Biochemist: The target is a DUF2383 domain-containing protein from Gammaproteobacteria.

Target sequence: MKTRQAADNPMRFEQVKEVLEHVIDYHRELAAEYRKLAKQAHDGRVRMLLIYLADHEDRMRTGLERYQSGDHRSVLNTWMQNAPDLGHPKILEELKGCLCCTSVEEVLELAEKIHDTLTDMYRTLASHAAIADERLLFESLADRQLAENRRLSRDAARLDMY

Starting nanobody, numbered sequentially along the chain: QVQLVETGGGLVQAGGSLRLSCVASGGTFSTIAMGWFRQAPGKERDFVAGIVWSDGDTYYQDSVKGRFTISRDNAKNTVYLQMNSLKPEDTAVYYCKAMARDLGPSGDVSFVWGRGTLVTVSS

Structure prediction before any mutation:
């Protein structure tokens, strides 16, 4: 039984700031989960990759927090139409269920899927944007995420160098 | 352009202690994590201990827990490995490794190895 109105449901109209708060929470949870997995890892290369990923997620979160604290109220208060379900809870559950994250390949595959899902989410949000400044925000976030995906691929190739 | 220099290796009798140091320098960077690996003759390089710079969390290989302690000096970008109760099995070349973020426009992360320092534990 729900005790609150559906207005708190993330599947409805939300302001841009509320969407960003969900993304901020998502990055925080990813970073926490990567750190938890790093504590459990037996392979030092896997551990280093997980620490790298946690740092990346913290950087992404901090960037969004900085944007929200800046002079962007007109964009942040803009109401968005219903966003499609972008699968954030499903992807996070895949990370939490990664009982066999024992190889660099397995961790990289999951991380790339997470990053691609986020990039696609930003592109979808940009395509539904009501005003130009909103569209530009989400396009820049998608571009930033894509650039970080490319960095991950390059940096990960050097983890096994010895 | 980050470079790592290890010091503190040497010859020590079983039961003895050594303290290794590793200084990270070169360019403008922030440290994400640093750690120690070791390579015994004929074996692969194996993880020993690591420390995350942001919160000071430490990680140890099971075989060294309770005997080795990793610590850091943030201001000097230096990591230390205090090795107590040394055993002949600890004989290896010890390598420092760092994960560092370039503070320039790219923000790239580099994974850097030191040149190593030899630790020999005699029986």
């Amino acid at each position: 039984m729900k005790t609150r109105q559906a207005a708190d449901n993330p599947m409805r109209f939300e302001q841009v700031k509320e969407v960003l708060e969900h993304v901020i929470d998502y990055h925080r949870e990813l970073a926490a989960e990567y750190r938890k997995l790093a504590k459990q890892a037996h392979d030092g290369r896997v551990r280093m990759l997980l620490i790298y990923l946690a740092d990346h997620e913290d950087r992404m979160r901090t960037g969004l927090e900085r944007y929200q604290s800046g002079d962007h109220r007109s964009v942040l208060n803009t109401w968005m139409q219903n966003a499609p379900d972008l699968g954030h809870p499903k992807i996070l559950e895949e990370l939490k269920g990664c009982l066999c994250c024992t190889s660099v390949e397995e961790v990289l595959e999951l991380a790339e899927k997470i990053h691609d899902t986020l990039t696609d989410m930003y592109r979808t949000l940009a395509s539904h944007a009501a005003i130009a400044d909103e569209r530009l925000l989400f396009e820049s976030l998608a571009d930033r995420q894509l650039a970080e995906n490319r960095r991950l691929s390059r940096d990960a190739a050097r983890l096994d160098m010895y | 352009q980050v470079q790592l220099v290890e010091t503190g290796g040497g010859l020590v009798q079983a039961g003895g202690s050594l303290r290794l140091s590793c200084v990270a320098s070169g360019g403008t960077f922030s440290t994400i994590a640093m750690g120690w690996f070791r390579q015994a003759p004929g074996k692969e390089r194996d993880f020993v201990a690591g420390i995350v710079w942001s919160d000071g969390d430490t990680y140890y290989q099971d075989s060294v827990k309770g005997r080795f302690t990793i610590s850091r000096d943030n201001a000097k970008n230096t990591v230390y490995l205090q090795m107590n109760s040394l055993k002949p099995e600890d004989t290896a070349v010890y390598y420092c490794k760092a994960m560092a973020r370039d503070l320039g426009p790219s923000g790239d992360v580099s994974f850097v190895w030191g040149r190593g320092t030899l630790v020999t534990v005699s029986s």

Structural biologist: Every structure and binding outcome here comes from computation rather than measurement.

Biochemist: What does Phe111Tyr, in the binder's CDR3, do?

Structural biologist: This candidate is predicted to bind worse than the starting design. Phe111 rests against target Asp155 and Leu159, whereas the tyrosine version has no reliable pose. The added hydroxyl may be hard to accommodate beside a greasy leucine.

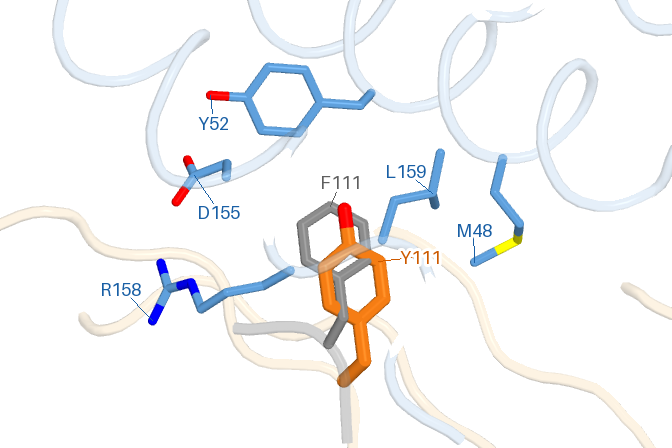
Phe111Tyr near target Asp155 and Leu159, with the old side chain gray, the new one orange and target residues blue. Dashes in these pictures mark polar contacts in a single prediction; the discussion ignores those that don't recur across predictions.

Biochemist: What about Ser106Tyr with Phe111Lys, both in CDR3?

Structural biologist: Predicted affinity decreases sharply. The backbone of Ser106 hydrogen-bonds to target Arg151 in the starting design, but this candidate cannot be placed with confidence. A charge replacing the ring beside target Leu159 could be responsible, as could the extra bulk at 106.

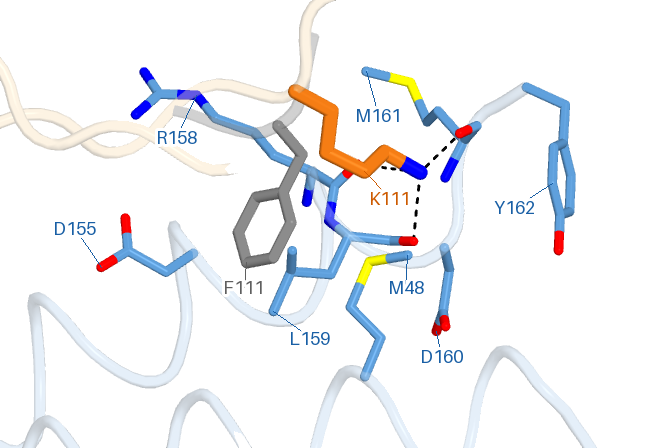
Phe111Lys, with target Met48, Asp155, Arg158 and Leu159.

Biochemist: And Asp57Glu in CDR2, together with Gly107Arg in CDR3?

Structural biologist: The predicted effect is strongly negative. Asp57 forms a salt bridge with target Lys39, and Gly107 only grazes target Arg151. The candidate's pose is uncertain. Glutamate keeps the charge with a longer reach, while the new arginine may be repelled by Arg151; their effects cannot be separated.

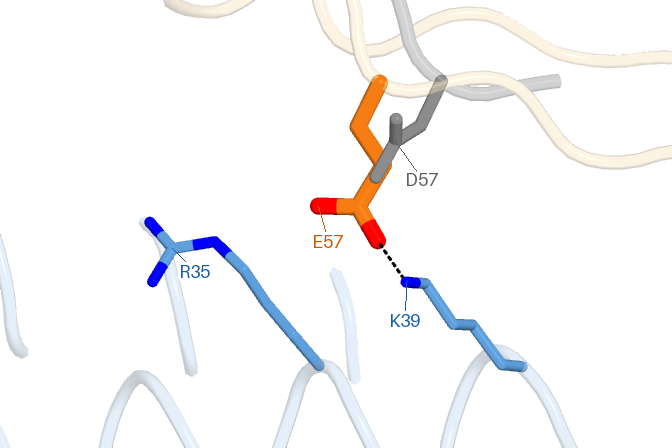
Asp57Glu, with target Arg35 and Lys39.

Biochemist: How does Met99Trp, in CDR3, fare?

Structural biologist: It is predicted to bind much worse. Met99 lies against a hydrophobic helical patch made of target Met48, Ile51 and Tyr52. With tryptophan, no dependable pose emerges, perhaps because the rigid double ring is too large for that space.

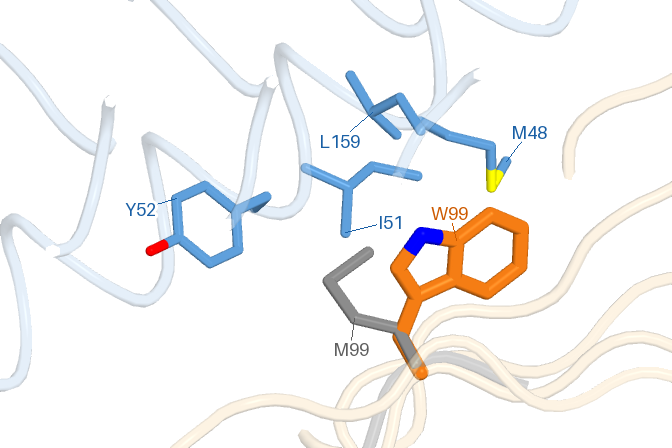
Met99Trp, with target Met48, Ile51, Tyr52 and Leu159.

Biochemist: What about Met99Leu at the same position?

Structural biologist: Predicted affinity decreases. Leucine still reaches target Tyr52 but loses methionine's contacts with Met48 and Ile51. Both side chains are hydrophobic and similar in size, so shape seems to matter.

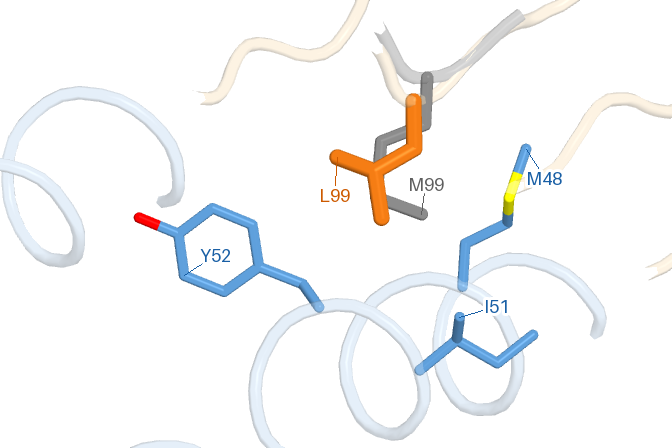
Met99Leu, with target Met48, Ile51 and Tyr52.

Biochemist: What happens with Arg101Glu in CDR3?

Structural biologist: The candidate is predicted to bind far worse. Arg101 makes a salt bridge with target Asp55 and leans on target Arg59 despite their like charges. Glutamate might seem to suit Arg59, but it yields no trustworthy pose. The pairing with Asp55 probably matters more, and reversing the charge would turn it into repulsion.

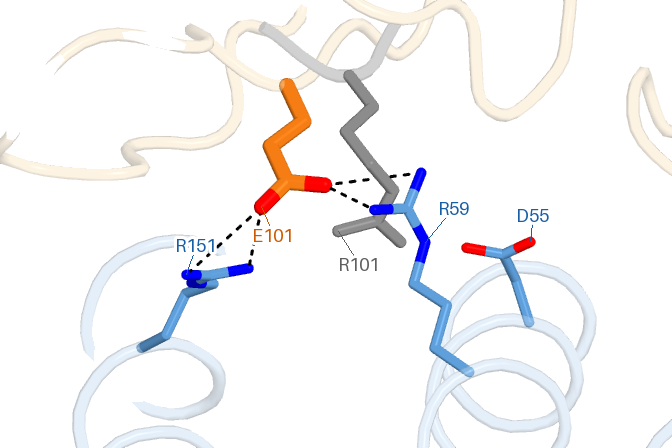
Arg101Glu, with target Asp55 and Arg59.

Biochemist: Suppose Met99Leu is combined with Ser106Gly?

Structural biologist: The predicted effect is large and negative, with no secure pose. Leucine alone already gives up contact with target Met48 and Ile51. Glycine could in principle keep the backbone hydrogen bond to target Arg151, but its flexibility may unsettle the loop.

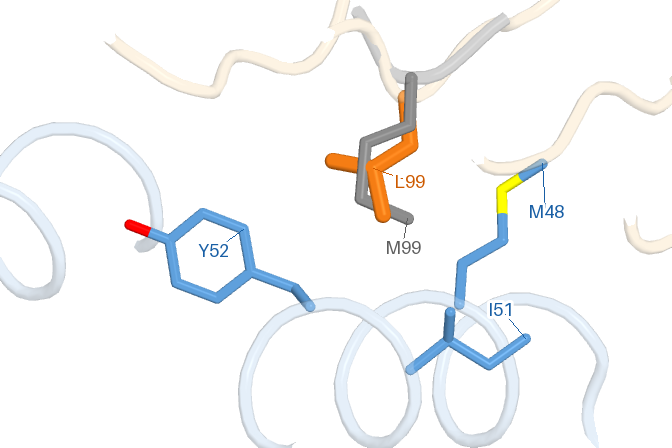
Met99Leu from the pair with Ser106Gly, beside target Met48, Ile51 and Tyr52.

Biochemist: And Tyr59Arg in CDR2 with Arg101Tyr?

Structural biologist: Predicted affinity decreases steeply. Binder Tyr59 lies against target Ala38, Lys39 and Arg47, so arginine would bring positive charge to an already positive spot. Tyrosine at 101 cannot make the salt bridge to target Asp55. Either could explain why the candidate has no convincing placement.

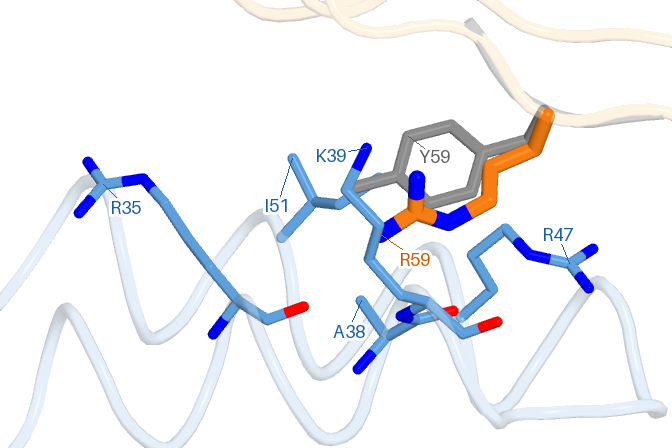
Tyr59Arg, with the variant laid onto the earlier design's pose, near target Ala38, Lys39 and Arg47.

Biochemist: What does Met99Leu do alongside Asp108Ser, also in CDR3?

Structural biologist: That pair is predicted to bind much worse, and its pose is unresolved. Serine cannot keep Asp108's salt bridge to target Arg154, and is short for packing against it. That may compound leucine's poorer fit, although the serine is not examined alone.

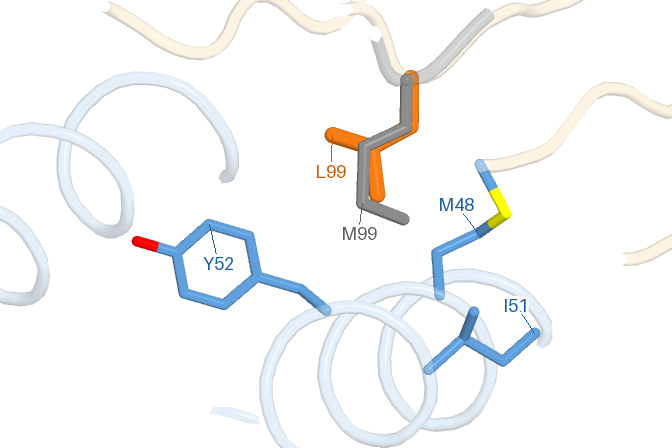
Met99Leu from the pair with Asp108Ser, beside target Met48, Ile51 and Tyr52.

Biochemist: How about Ile32Pro in CDR1, with Arg101Val?

Structural biologist: The predicted effect is heavily negative. Ile32 and Arg101 both meet target Asp55, through packing and a salt bridge respectively. Valine removes the charge and proline may distort CDR1, though without a credible pose neither can be singled out.

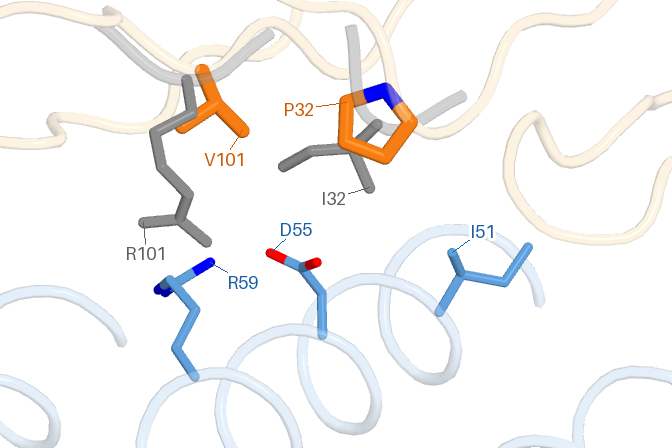
Arg101Val and Ile32Pro, with target Ile51, Asp55 and Arg59.

Biochemist: And Ala33Phe in CDR1, with Asp108Met?

Structural biologist: This candidate is predicted to bind far better and becomes the running best. Ala33 hardly reaches target Ile51, whereas phenylalanine covers both Met48 and Ile51. Met108 trades the salt bridge for packing against target Arg154 and Arg158, whose long side chains offer nonpolar surface. Backbone hydrogen bonds also appear from Ser106 to target Arg154 and from Val109 to target Asp155. Fuller packing plausibly explains the gain, but the credit belongs to the pair, and both substitutions carry forward.

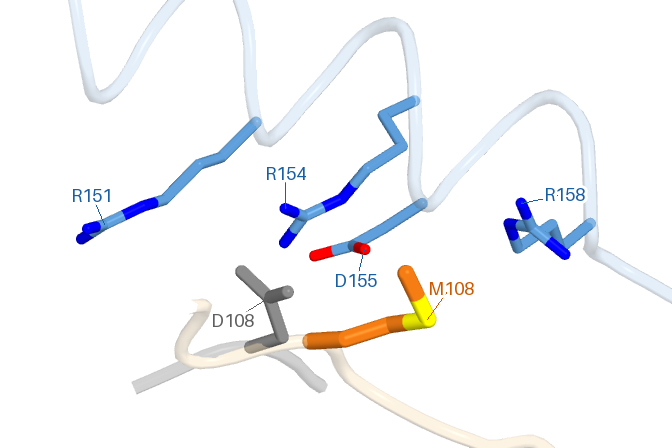
Asp108Met, with target Arg151, Arg154, Asp155 and Arg158.

Biochemist: On that running best, what do Phe33Val and Met99Leu do?

Structural biologist: Predicted affinity decreases greatly, and the pose becomes unreliable. Both positions contact target Met48 and Ile51. Valine is much smaller than phenylalanine and leucine loses those contacts in the starting design, so the patch may be left poorly covered.

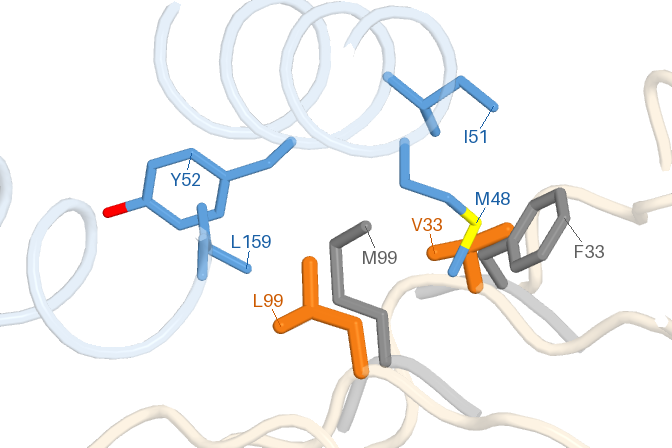
Met99Leu and Phe33Val, with target Met48, Ile51 and Tyr52.

Biochemist: What about Met99Val with Ser106Trp?

Structural biologist: It is predicted to bind far worse than the running best, with no settled pose. Valine may be too short for the hydrophobic patch, or tryptophan may displace the backbone at 106 from its hydrogen bond to target Arg154.

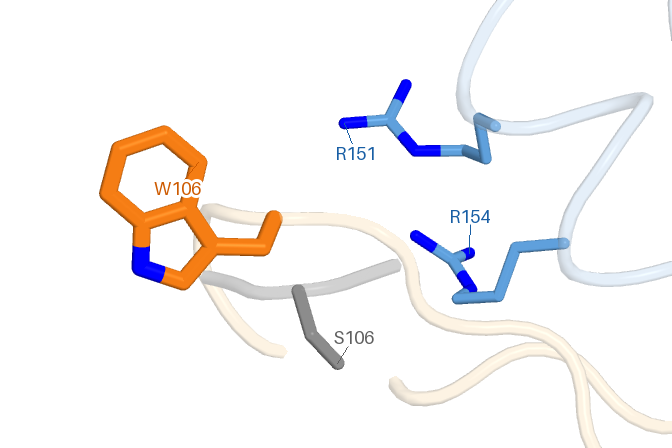
Ser106Trp, with target Arg151 and Arg154.

Biochemist: And Ile32Arg with Asp55Glu, in the binder's CDR1 and CDR2?

Structural biologist: The predicted effect is markedly negative. Ile32 rests on the target's Asp55, while the binder's own Asp55 only brushes target Arg35. Each substitution looks like a possible salt bridge, yet the candidate cannot be positioned confidently. The contacts don't explain this result.

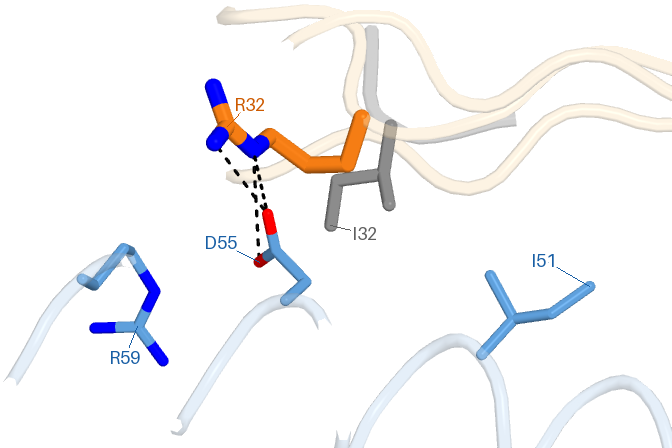
Ile32Arg, with target Ile51, Asp55 and Arg59.

Biochemist: What does Met108Gln do?

Structural biologist: Predicted affinity is essentially unchanged, so the running best keeps methionine. Glutamine lies against target Arg154 and Arg158 just as methionine does. This suggests that a long, uncharged side chain serves here, whether its tip is polar or not.

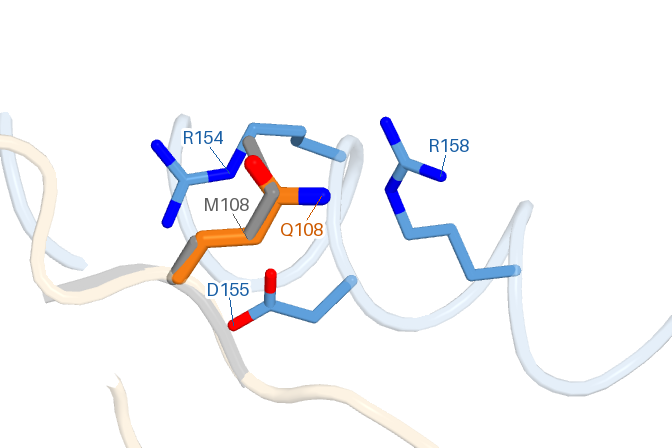
Met108Gln, with target Arg154, Asp155 and Arg158.

Biochemist: How does Met99Ile fare?

Structural biologist: It is predicted to bind better and becomes the running best. Isoleucine keeps target Met48 and Ile51 while letting go of Tyr52, the reverse of leucine. Framework residues Phe37 and Phe47 gain contact with target Met48, and the Val109 backbone gains a hydrogen bond to target Arg158, although Tyr59 loses target Arg47. Isoleucine's branching near the backbone may let the surfaces settle more snugly, at least with Phe33 and Met108 present.

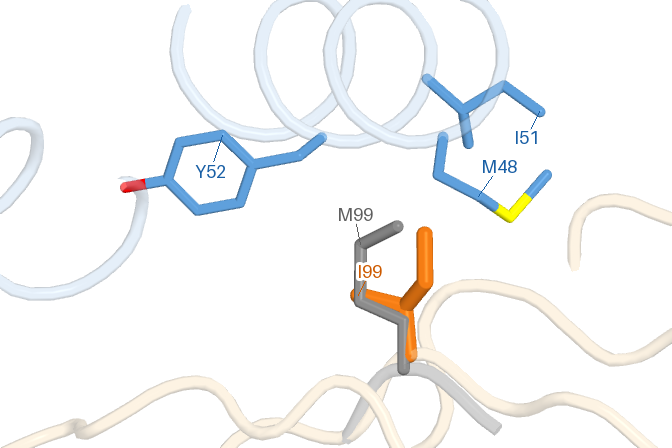
Met99Ile, with target Met48, Ile51 and Tyr52.

Biochemist: Which design is best overall?

Structural biologist: The one carrying Ala33Phe, Met99Ile and Asp108Met. It is predicted to bind far better than the starting design, with a confidently modelled interface.

Final sequence: QVQLVETGGGLVQAGGSLRLSCVASGGTFSTIFMGWFRQAPGKERDFVAGIVWSDGDTYYQDSVKGRFTISRDNAKNTVYLQMNSLKPEDTAVYYCKAIARDLGPSGMVSFVWGRGTLVTVSS

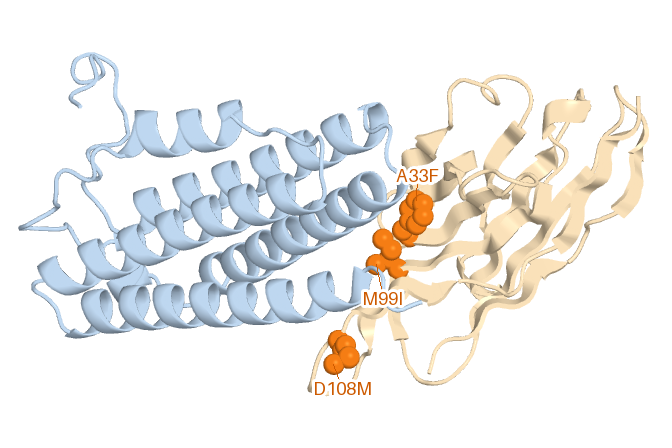
The whole final complex, with the target pale blue, the binder pale orange and side chains that differ from the start as orange spheres.

Biochemist: What does this target want from a binder?

Structural biologist: The predictions favor close hydrophobic cover of target Met48 and Ile51, supplied by Phe33 and Ile99 with help from the framework. Phe111 extends that cover to target Tyr52 and Leu159. Along target Arg154, Asp155 and Arg158, they favor CDR3 backbone hydrogen bonds and a long side chain at 108, either methionine or glutamine.

Around that core, the favored design pairs Arg101 with target Asp55, Asp57 with target Lys39, and binder Asp55 with target Arg35. Ile32 and Tyr59 add packing.

The predictions disfavor tryptophan or leucine at 99, tyrosine at 111 and glutamate at 101. Replacing Ile32, Asp57, Tyr59, Ser106 or Gly107, or shrinking Phe33, also looks risky, but that evidence comes only from paired substitutions.